Researcher: The target is bacterial adenosylhomocysteine nucleosidase: MTKRRETIMNIGIVTAMEAEREQVDSLLSEKEALSEGPFRFTKGMIGYNRVILMQCGIGKVNAAVGTVELIRRFQPDCLISTGVAGGIDTRLNVMDVVASRQVVYHDVWCGEGNEYGQVQNFPARFEGNETLMDCALKLKTDMKIYDGLICSGDQFITAGERLKQIKRRFPEGLAVDMESGAIAQVCYLYAVPFISFRTVSDTPEAENSWQQYTDFWKTIADRSFSVTRAFLNALPQTLSLNSI

The starting design is a 76-residue minibinder: GRLDRLEGIMRRLLHLASSLYVLRHELRKERDAGGGNAEELQRMIEVVERMIEETLEKIKIVDKMIKEEERREAAQ

Predicted starting complex, target first:
């Protein structure tokens, strides 16, 4: 394969929280901070690829508005939602990774004629880009990577009845977050290849999900998001991510 | 409602804890890189460690309050 040193892929990376943003920011070289409007942007490099990193804030509205601004301003070749997610499937352990084969809203209902989670006139589920998914699943790492369904919505999900209800509606659901759905929907509208690549911070078996979450951050902060670095370095140098 | 407010406080405390762990790591990394201010960085690390401990204690308190409120609502 011929390397294309003159061809640089522009990768948009969206995180919600400062802790998540800092983990990605620490991987960047040749950094330039950009502050214009309500969102924090950092340009930089990972390997041969150009990165535009943004912290969108928590929830659908923040994620949607920030993602639109990122896409319109920087025209990325692909967009990656990264950060943490709550595990909702019993196969998952803390530190496992979920790559979004599909993303669905767990808190949308548009009435008869739609599936639960479906925004009217949109697909019932948003698909992760096939090339990005393939890169994620072929990653050589000691962490376990699952491909599957991320359930996204404007609720902070802990163990209990809300989690059980989501799992009943989406038995194949692996993880929950608050941003992937909105980011995926915007990427669908703008035809930008998308993946959500999330590390599990807590699981459904925990007696206290907050303790798993805080222990997760204690652990991951000392390790530097090495699997995220590996994924970003494995992205193709060339082309054509033609599907969403 | 009171449960919604408690859950909001819990979320803020959890986000603070995550930020403090990341800050502690960055300070440890700078200290270990052999900079000339290692003693000052160590004092900063110790402040952050106390903030982590205090934050975790507040999380415990709020968790108890959330669980009590959940029981009250279930009994209605």
């Amino acid at each position: 394969m011929t390397k294309r040193r003159e061809t640089i892929m522009n990768i948009g990376i969206v995180t919600a929280m400062e802790a998540e943003r800092e983990q990605v920011d620490s991987l960047l070289s040749e950094k330039e901070a950009l502050s214009e409007g309500p969102f924090r942007f950092t340009k930089g490099m990972i390997g041969y690829n150009r990165v535009i990193l943004m912290q969108c804030g928590i929830g659908k509205v923040n994620a949607a508005v920030g993602t639109v601004e990122l896409i319109r301003r920087f025209q990325p070749d692909c967009l990656i939602s990264t950060g943490v997610a709550g595990g909702i499937d019993t196969r998952l352990n803390v530190m496992d990774v979920v790559a979004s084969r599909q993303v669905v809203y767990h808190d949308v209902w548009c009435g008869e004629g739609n599936e639960y989670g479906q925004v009217q006139n949109f697909p019932a589920r948003f698909e992760g880009n096939e090339t990005l998914m393939d890169c994620a699943l072929k990653l050589k790492t000691d962490m376990k990577i699952y491909d599957g369904l991320i359930c996204s919505g404007d609720q902070f999900i802990t163990a209990g009845e809300r989690l059980k209800q989501i799992k009943r509606r989406f038995p194949e659901g692996l993880a929950v977050d608050m941003e992937s759905g909105a980011i995926a929907q915007v990427c669908y509208l703008y035809a930008v290849p998308f993946i959500s690549f999330r590390t599990v911070s807590d699981t459904p078996e925990a007696e206290n999900s907050w303790q798993q979450y805080t222990d997760f951050w204690k652990t991951i902060a000392d390790r530097s998001f090495s699997v995220t670095r590996a994924f970003l370095n494995a992205l193709p140098q060339t082309l054509s991510l033609n599907s969403i | 409602g009171r449960l919604d407010r408690l859950e909001g406080i819990m979320r803020r405390l959890l986000h603070l804890a995550s930020s403090l762990y990341v800050l502690r790591h960055e300070l440890r990394k700078e200290r270990d890189a052999g900079g000339g201010n290692a003693e000052e960085l160590q004092r900063m690390i110790e402040v952050v460690e106390r903030m982590i401990e205090e934050t975790l204690e507040k999380i415990k308190i709020v968790d108890k309050m959330i669980k009590e409120e959940e029981r009250r609502e279930a009994a209605q």

Where do they meet?

Modeller: Binder helix 1 lies across the target's M17, F156, W210, Y213 and W217, reaching the acidic E22 and D222. Helix 2 rests mainly against the target's W210. All structures and binding effects here are computed, not measured.

Researcher: The first candidate has H to V at position 15 and E to K at position 26. The histidine touches the target's M17, and the glutamate lies near its E22. What happens?

Modeller: Predicted binding is improved. V15 keeps the methionine contact, while K26 only grazes target E22. Relief of charge repulsion is a plausible reason, though neither mutation is tested alone. This candidate becomes the template, the best design so far, on which new mutations are made.

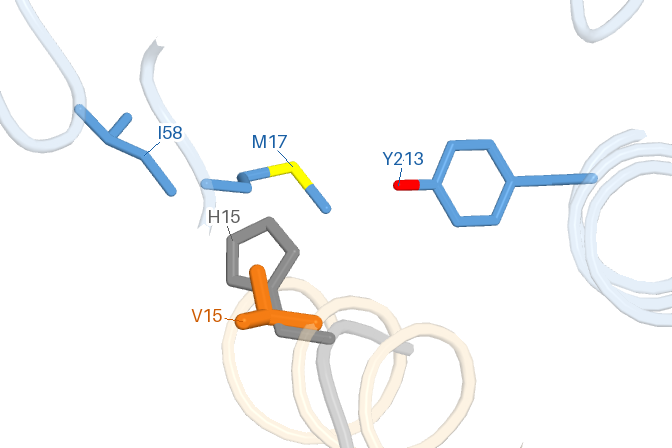
H to V at position 15, with the old side chain gray, the new one orange, and target M17, I58 and Y213 blue. Each close-up shows one of several predicted models, with close polar atoms joined by dashes; the text goes by what most predictions agree on, which may be fewer bonds.

Researcher: What about D to H at position 4 with Y to F at position 21? D4 forms a salt bridge with target R162, and Y21 lies against target W217 and K218.

Modeller: The pair is predicted to destabilize the complex severely, so the template stays. No reliable bound arrangement emerges. Losing either the acidic charge or the tyrosine hydroxyl could be responsible.

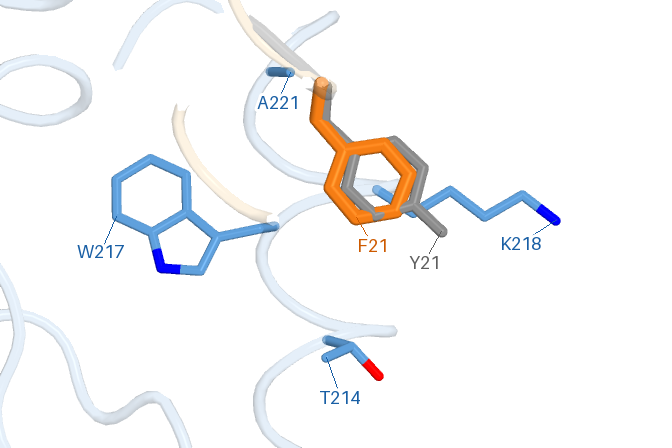
Y to F at position 21, overlaid on the template's pose near target T214, W217, K218 and A221.

Researcher: Binder R24 just brushes target K218. How does R to K at position 24 fare?

Modeller: Predicted binding is essentially unchanged, and arginine stays. The lysine makes no lasting target contact, which suggests this peripheral position accepts either basic residue.

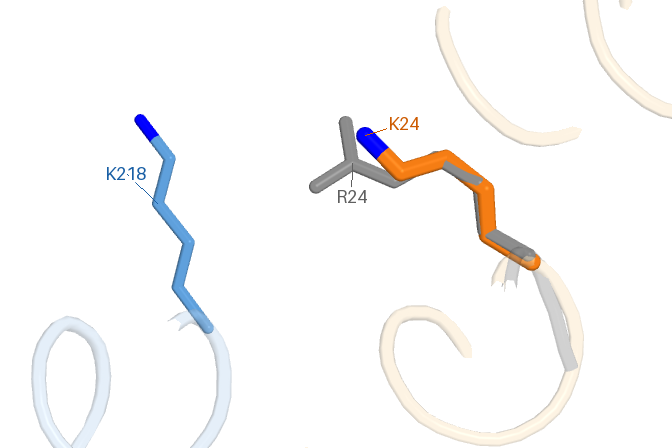
R to K at position 24, beside target K218.

Researcher: Take R to H at position 11 and H to S at position 25. R11 touches target F156, while H25 meets target A221 and D222.

Modeller: Together they are computed to be highly unfavorable, and neither is kept. The binder cannot be placed with confidence. Serine may be too small to replace the histidine's packing, but this pair cannot separate the two effects.

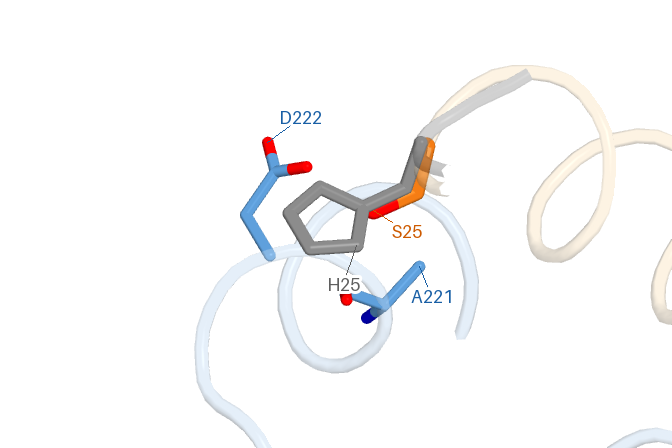
H to S at position 25, overlaid on the template's pose near target A221 and D222.

Researcher: And S to Y at position 19 with L to Y at position 56? The serine skims target E18 and A19, and the leucine contacts target T214.

Modeller: Expected affinity hardly moves, so the template stands. Y19 settles against target E18, and Y56 against target W210. There seems to be room for both rings, with no net benefit.

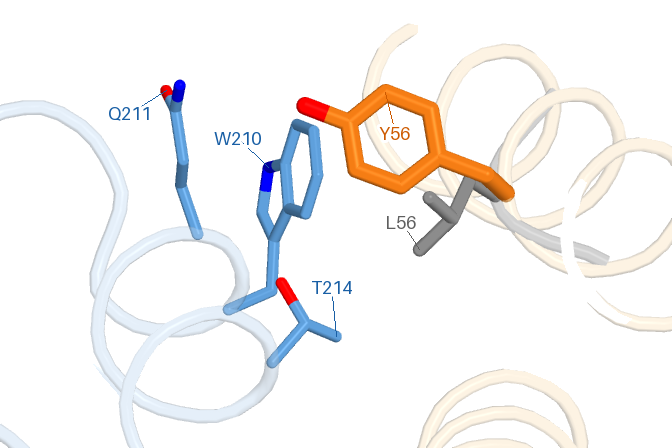
L to Y at position 56, with target W210, Q211 and T214.

Researcher: Another candidate combines R to P at position 24 with H to Y at position 25. The arginine grazes target K218, and the histidine rests on target A221 and D222.

Modeller: Predicted binding is greatly reduced, and both are dropped. There is no dependable pose to inspect. Proline lacks the backbone amide hydrogen a helix needs and may distort helix 1, though the bulkier tyrosine could also contribute.

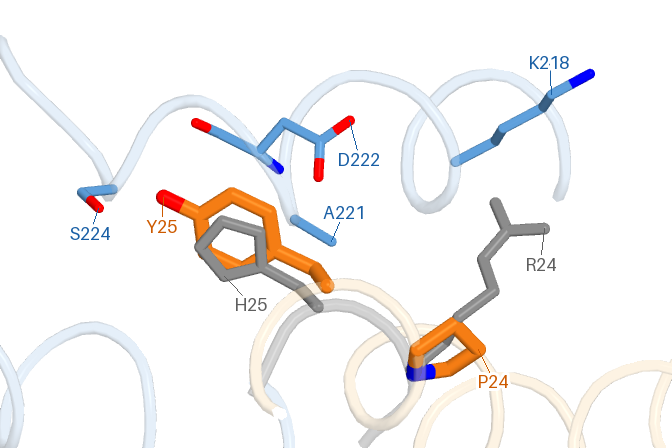
R to P at position 24 and H to Y at position 25, overlaid on the template's pose near target K218, A221, D222 and S224.

Researcher: Binder L14 sits among target F156, W210 and Y213. What does L to Y at position 14 do?

Modeller: It is predicted to stabilize the complex and joins the template. Tyrosine keeps those neighbors and hydrogen-bonds to the backbone of target W210, while binder M10 gains contact with target F156. A ring probably fills this aromatic pocket better than leucine does.

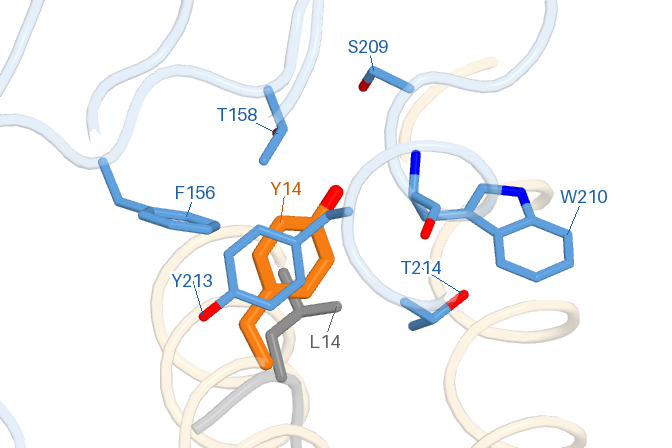
L to Y at position 14, among target residues including F156, W210 and Y213.

Researcher: How about Y to R at position 21, where the ring lies against target W217 and K218?

Modeller: That is expected to reduce affinity sharply, so tyrosine stays. No convincing complex forms in the prediction. Arginine probably packs less well on the tryptophan, and it brings positive charge near the lysine.

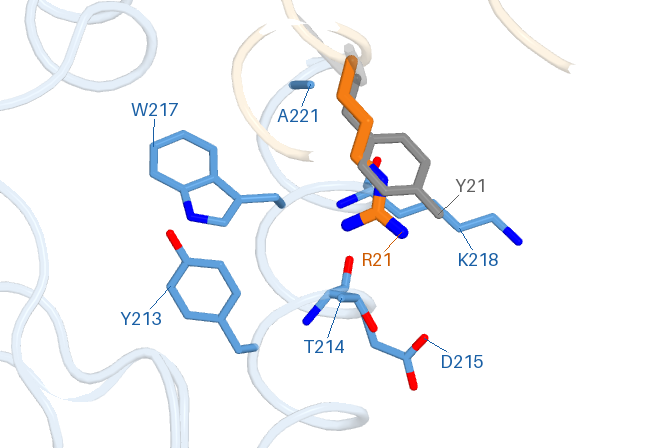
Y to R at position 21, overlaid on the template's pose near target residues including W217 and K218.

Researcher: Binder R11 now touches target I58 and F156. What follows from R to V at position 11?

Modeller: Predicted binding is about the same, and the template is retained. Valine touches only the phenylalanine. The arginine's charge appears dispensable on this hydrophobic patch.

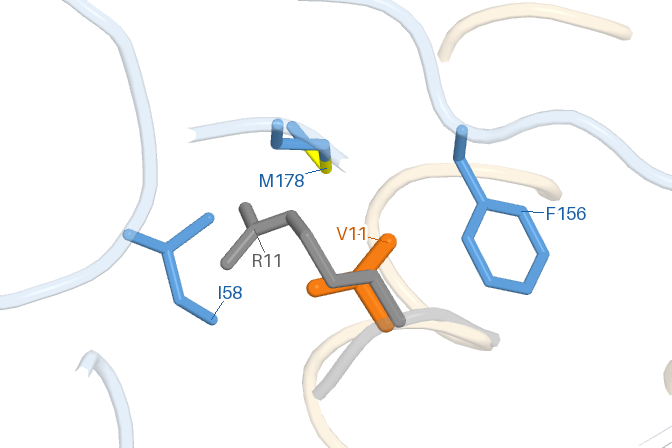
R to V at position 11, with target I58, F156 and M178.

Researcher: Consider H to K at position 25 with I to W at position 59. H25 contacts target A221 and D222, hydrogen-bonding to the alanine's backbone, and I59 touches target W210.

Modeller: This is computed to be strongly unfavorable and is discarded. K25 forms a salt bridge with target E22, and W59 meets target W210 and Y213, but the binder shifts. Its Y14 loses both packing and hydrogen bond with target W210, and its V22 leaves target W217. The new contacts apparently cost more valuable ones, and either mutation could drive the shift.

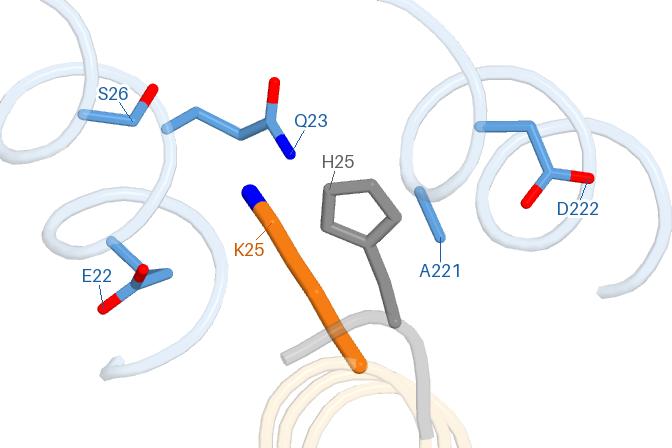
H to K at position 25, with target E22, Q23, S26, A221 and D222.

Researcher: Binder D63 rests against target W210. What about D to Y at position 63?

Modeller: The computed effect is roughly neutral, so aspartate stays. Tyrosine keeps that contact and hydrogen-bonds to the backbone of target E207. Binder E7 and E70 gain hydrogen bonds to target T158, but binder Y14 and K67 lose theirs to target W210 and N208, respectively. Gains and losses may cancel.

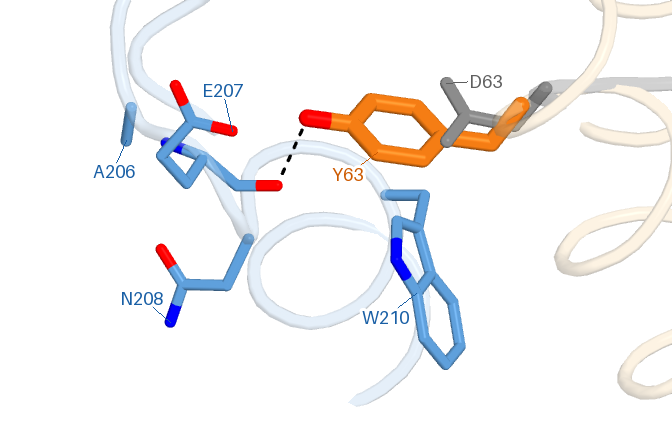
D to Y at position 63, with target A206, E207, N208 and W210.

Researcher: Suppose R to H at position 11 comes with S to A at position 18. R11 contacts target I58 and F156, and S18 contacts target W217.

Modeller: The combination is expected to enhance affinity, and both enter the template. H11 keeps the arginine's partners and adds target M178, A18 stays against the tryptophan, and the backbone of binder Y14 gains a hydrogen bond to target Y213. Histidine may fit its patch better, while alanine suits both a helix and a nonpolar neighbor, so the credit remains open. This also points to serine 25 as the likelier problem in the earlier pair containing H11.

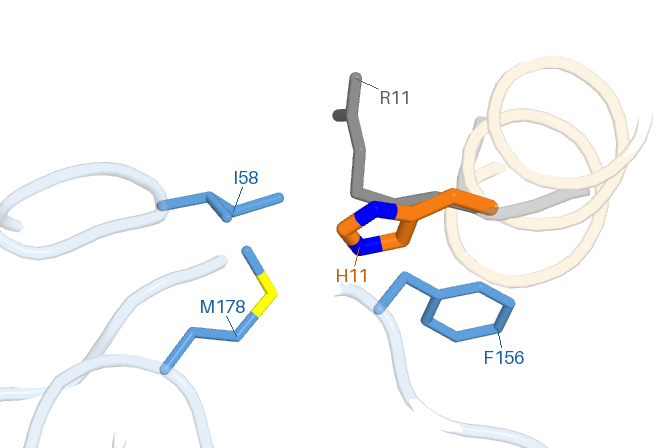
R to H at position 11, with target I58, F156 and M178.

Researcher: K to E at position 60 reverses the charge of a residue lying against target W210. How does it compare?

Modeller: It is computed to be favorable and is carried forward. Glutamate still touches the tryptophan. Binder E70 gains a hydrogen bond to target T158, while binder Y14 loses its bond to the backbone of target W210, which thus seems dispensable. These contacts do not clearly explain the gain.

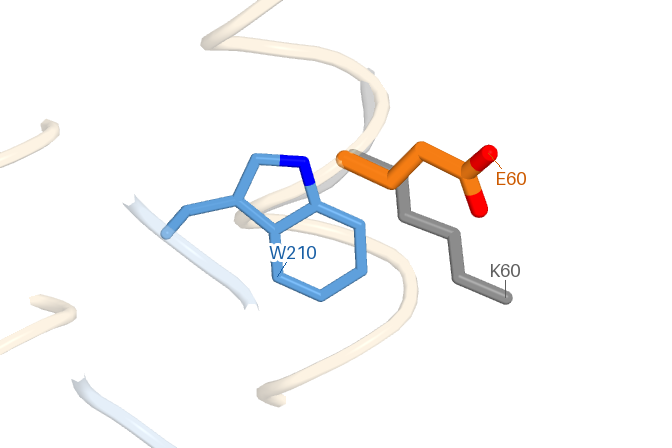
K to E at position 60, beside target W210.

Researcher: And A to Y at position 18, where alanine sits against target W217?

Modeller: Predicted binding falls steeply, so alanine remains. No trustworthy pose results. Serine and alanine both fit here, suggesting a space too tight for a large ring.

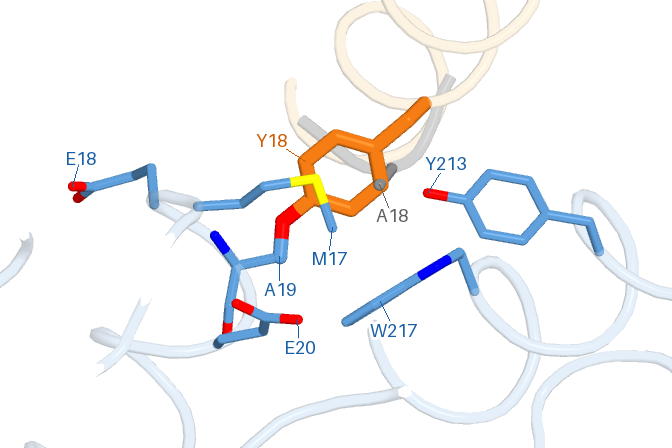
A to Y at position 18, overlaid on the template's pose near target residues including M17, Y213 and W217.

Researcher: Binder A17 only lightly touches target T214. What comes of A to R at position 17?

Modeller: It is predicted to destabilize the complex greatly and is not adopted. The binder's placement becomes uncertain. A faint contact need not mean spare room, and a long, charged side chain may crowd the interface or disturb the binder's fold.

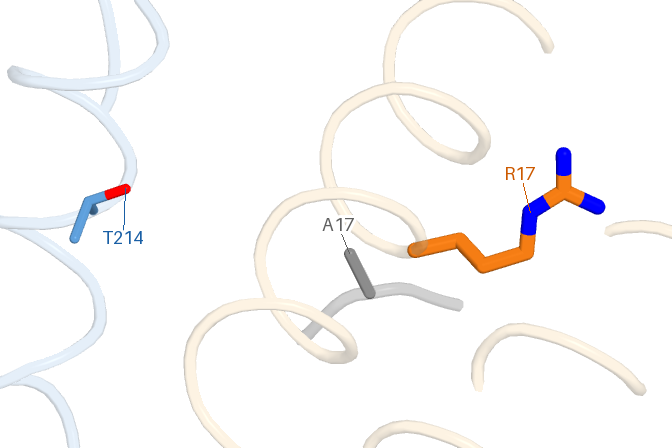
A to R at position 17, overlaid on the template's pose near target T214.

Researcher: What about Y to W at position 14 with E to F at position 70? Y14 nestles among target F156, W210 and Y213, its backbone hydrogen-bonded to Y213, and E70 hydrogen-bonds to target T158.

Modeller: Predicted binding is reduced, and the template holds. W14 keeps the aromatic neighbors and adds target D202 and S209, F70 meets target A159 and G160, and binder Y21 reaches target T214. Both hydrogen bonds disappear, however, which may outweigh the extra packing. Either mutation could be the cause.

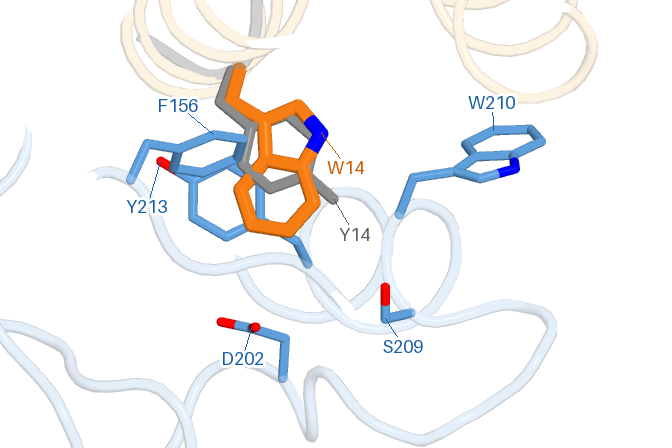
Y to W at position 14, with target F156, D202, S209, W210 and Y213.

Researcher: Which design is best overall?

Modeller: The template carrying H11, Y14, V15, A18, K26 and E60. Its predicted binding is far better than the starting design's, and its interface is modelled with confidence. Its sequence is: GRLDRLEGIMHRLYVLAASLYVLRHKLRKERDAGGGNAEELQRMIEVVERMIEETLEKIEIVDKMIKEEERREAAQ

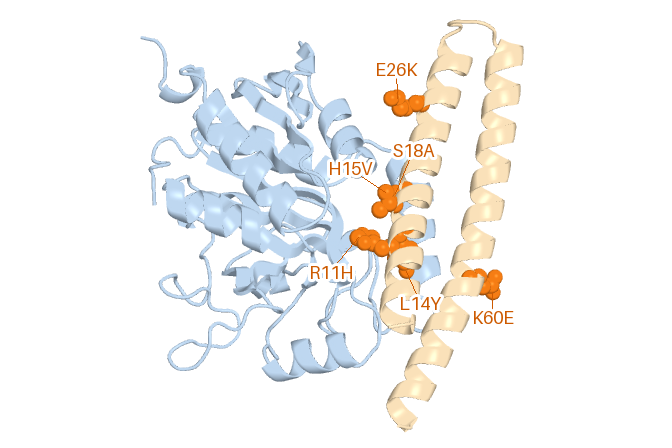
The final complex, with the target pale blue, the binder pale orange, and side chains that differ from the start as orange spheres.

Researcher: So what does this target want from a binder?

Modeller: The predictions favor a helix fitted closely to the target's aromatic residues. That means tyrosine at binder position 14 among target F156, W210 and Y213, with tyrosine at 21 and a small residue at 18 against target W217. Histidine at 11 on the hydrophobic patch, valine at 15 on target M17, histidine at 25 by target D222 and lysine at 26 by target E22 are also favored, though only on evidence from paired mutations.

On helix 2, binder I59, E60 and D63 cover target W210, with glutamate preferred over lysine at 60. Acidic binder residues at 4, 7 and 70 supply polar contacts to the target's R162 and T158 region.

The predictions argue against bulky residues at 17 or 18, arginine at 21, and probably proline within helix 1. They also discourage added contacts that come at the cost of the central aromatic packing.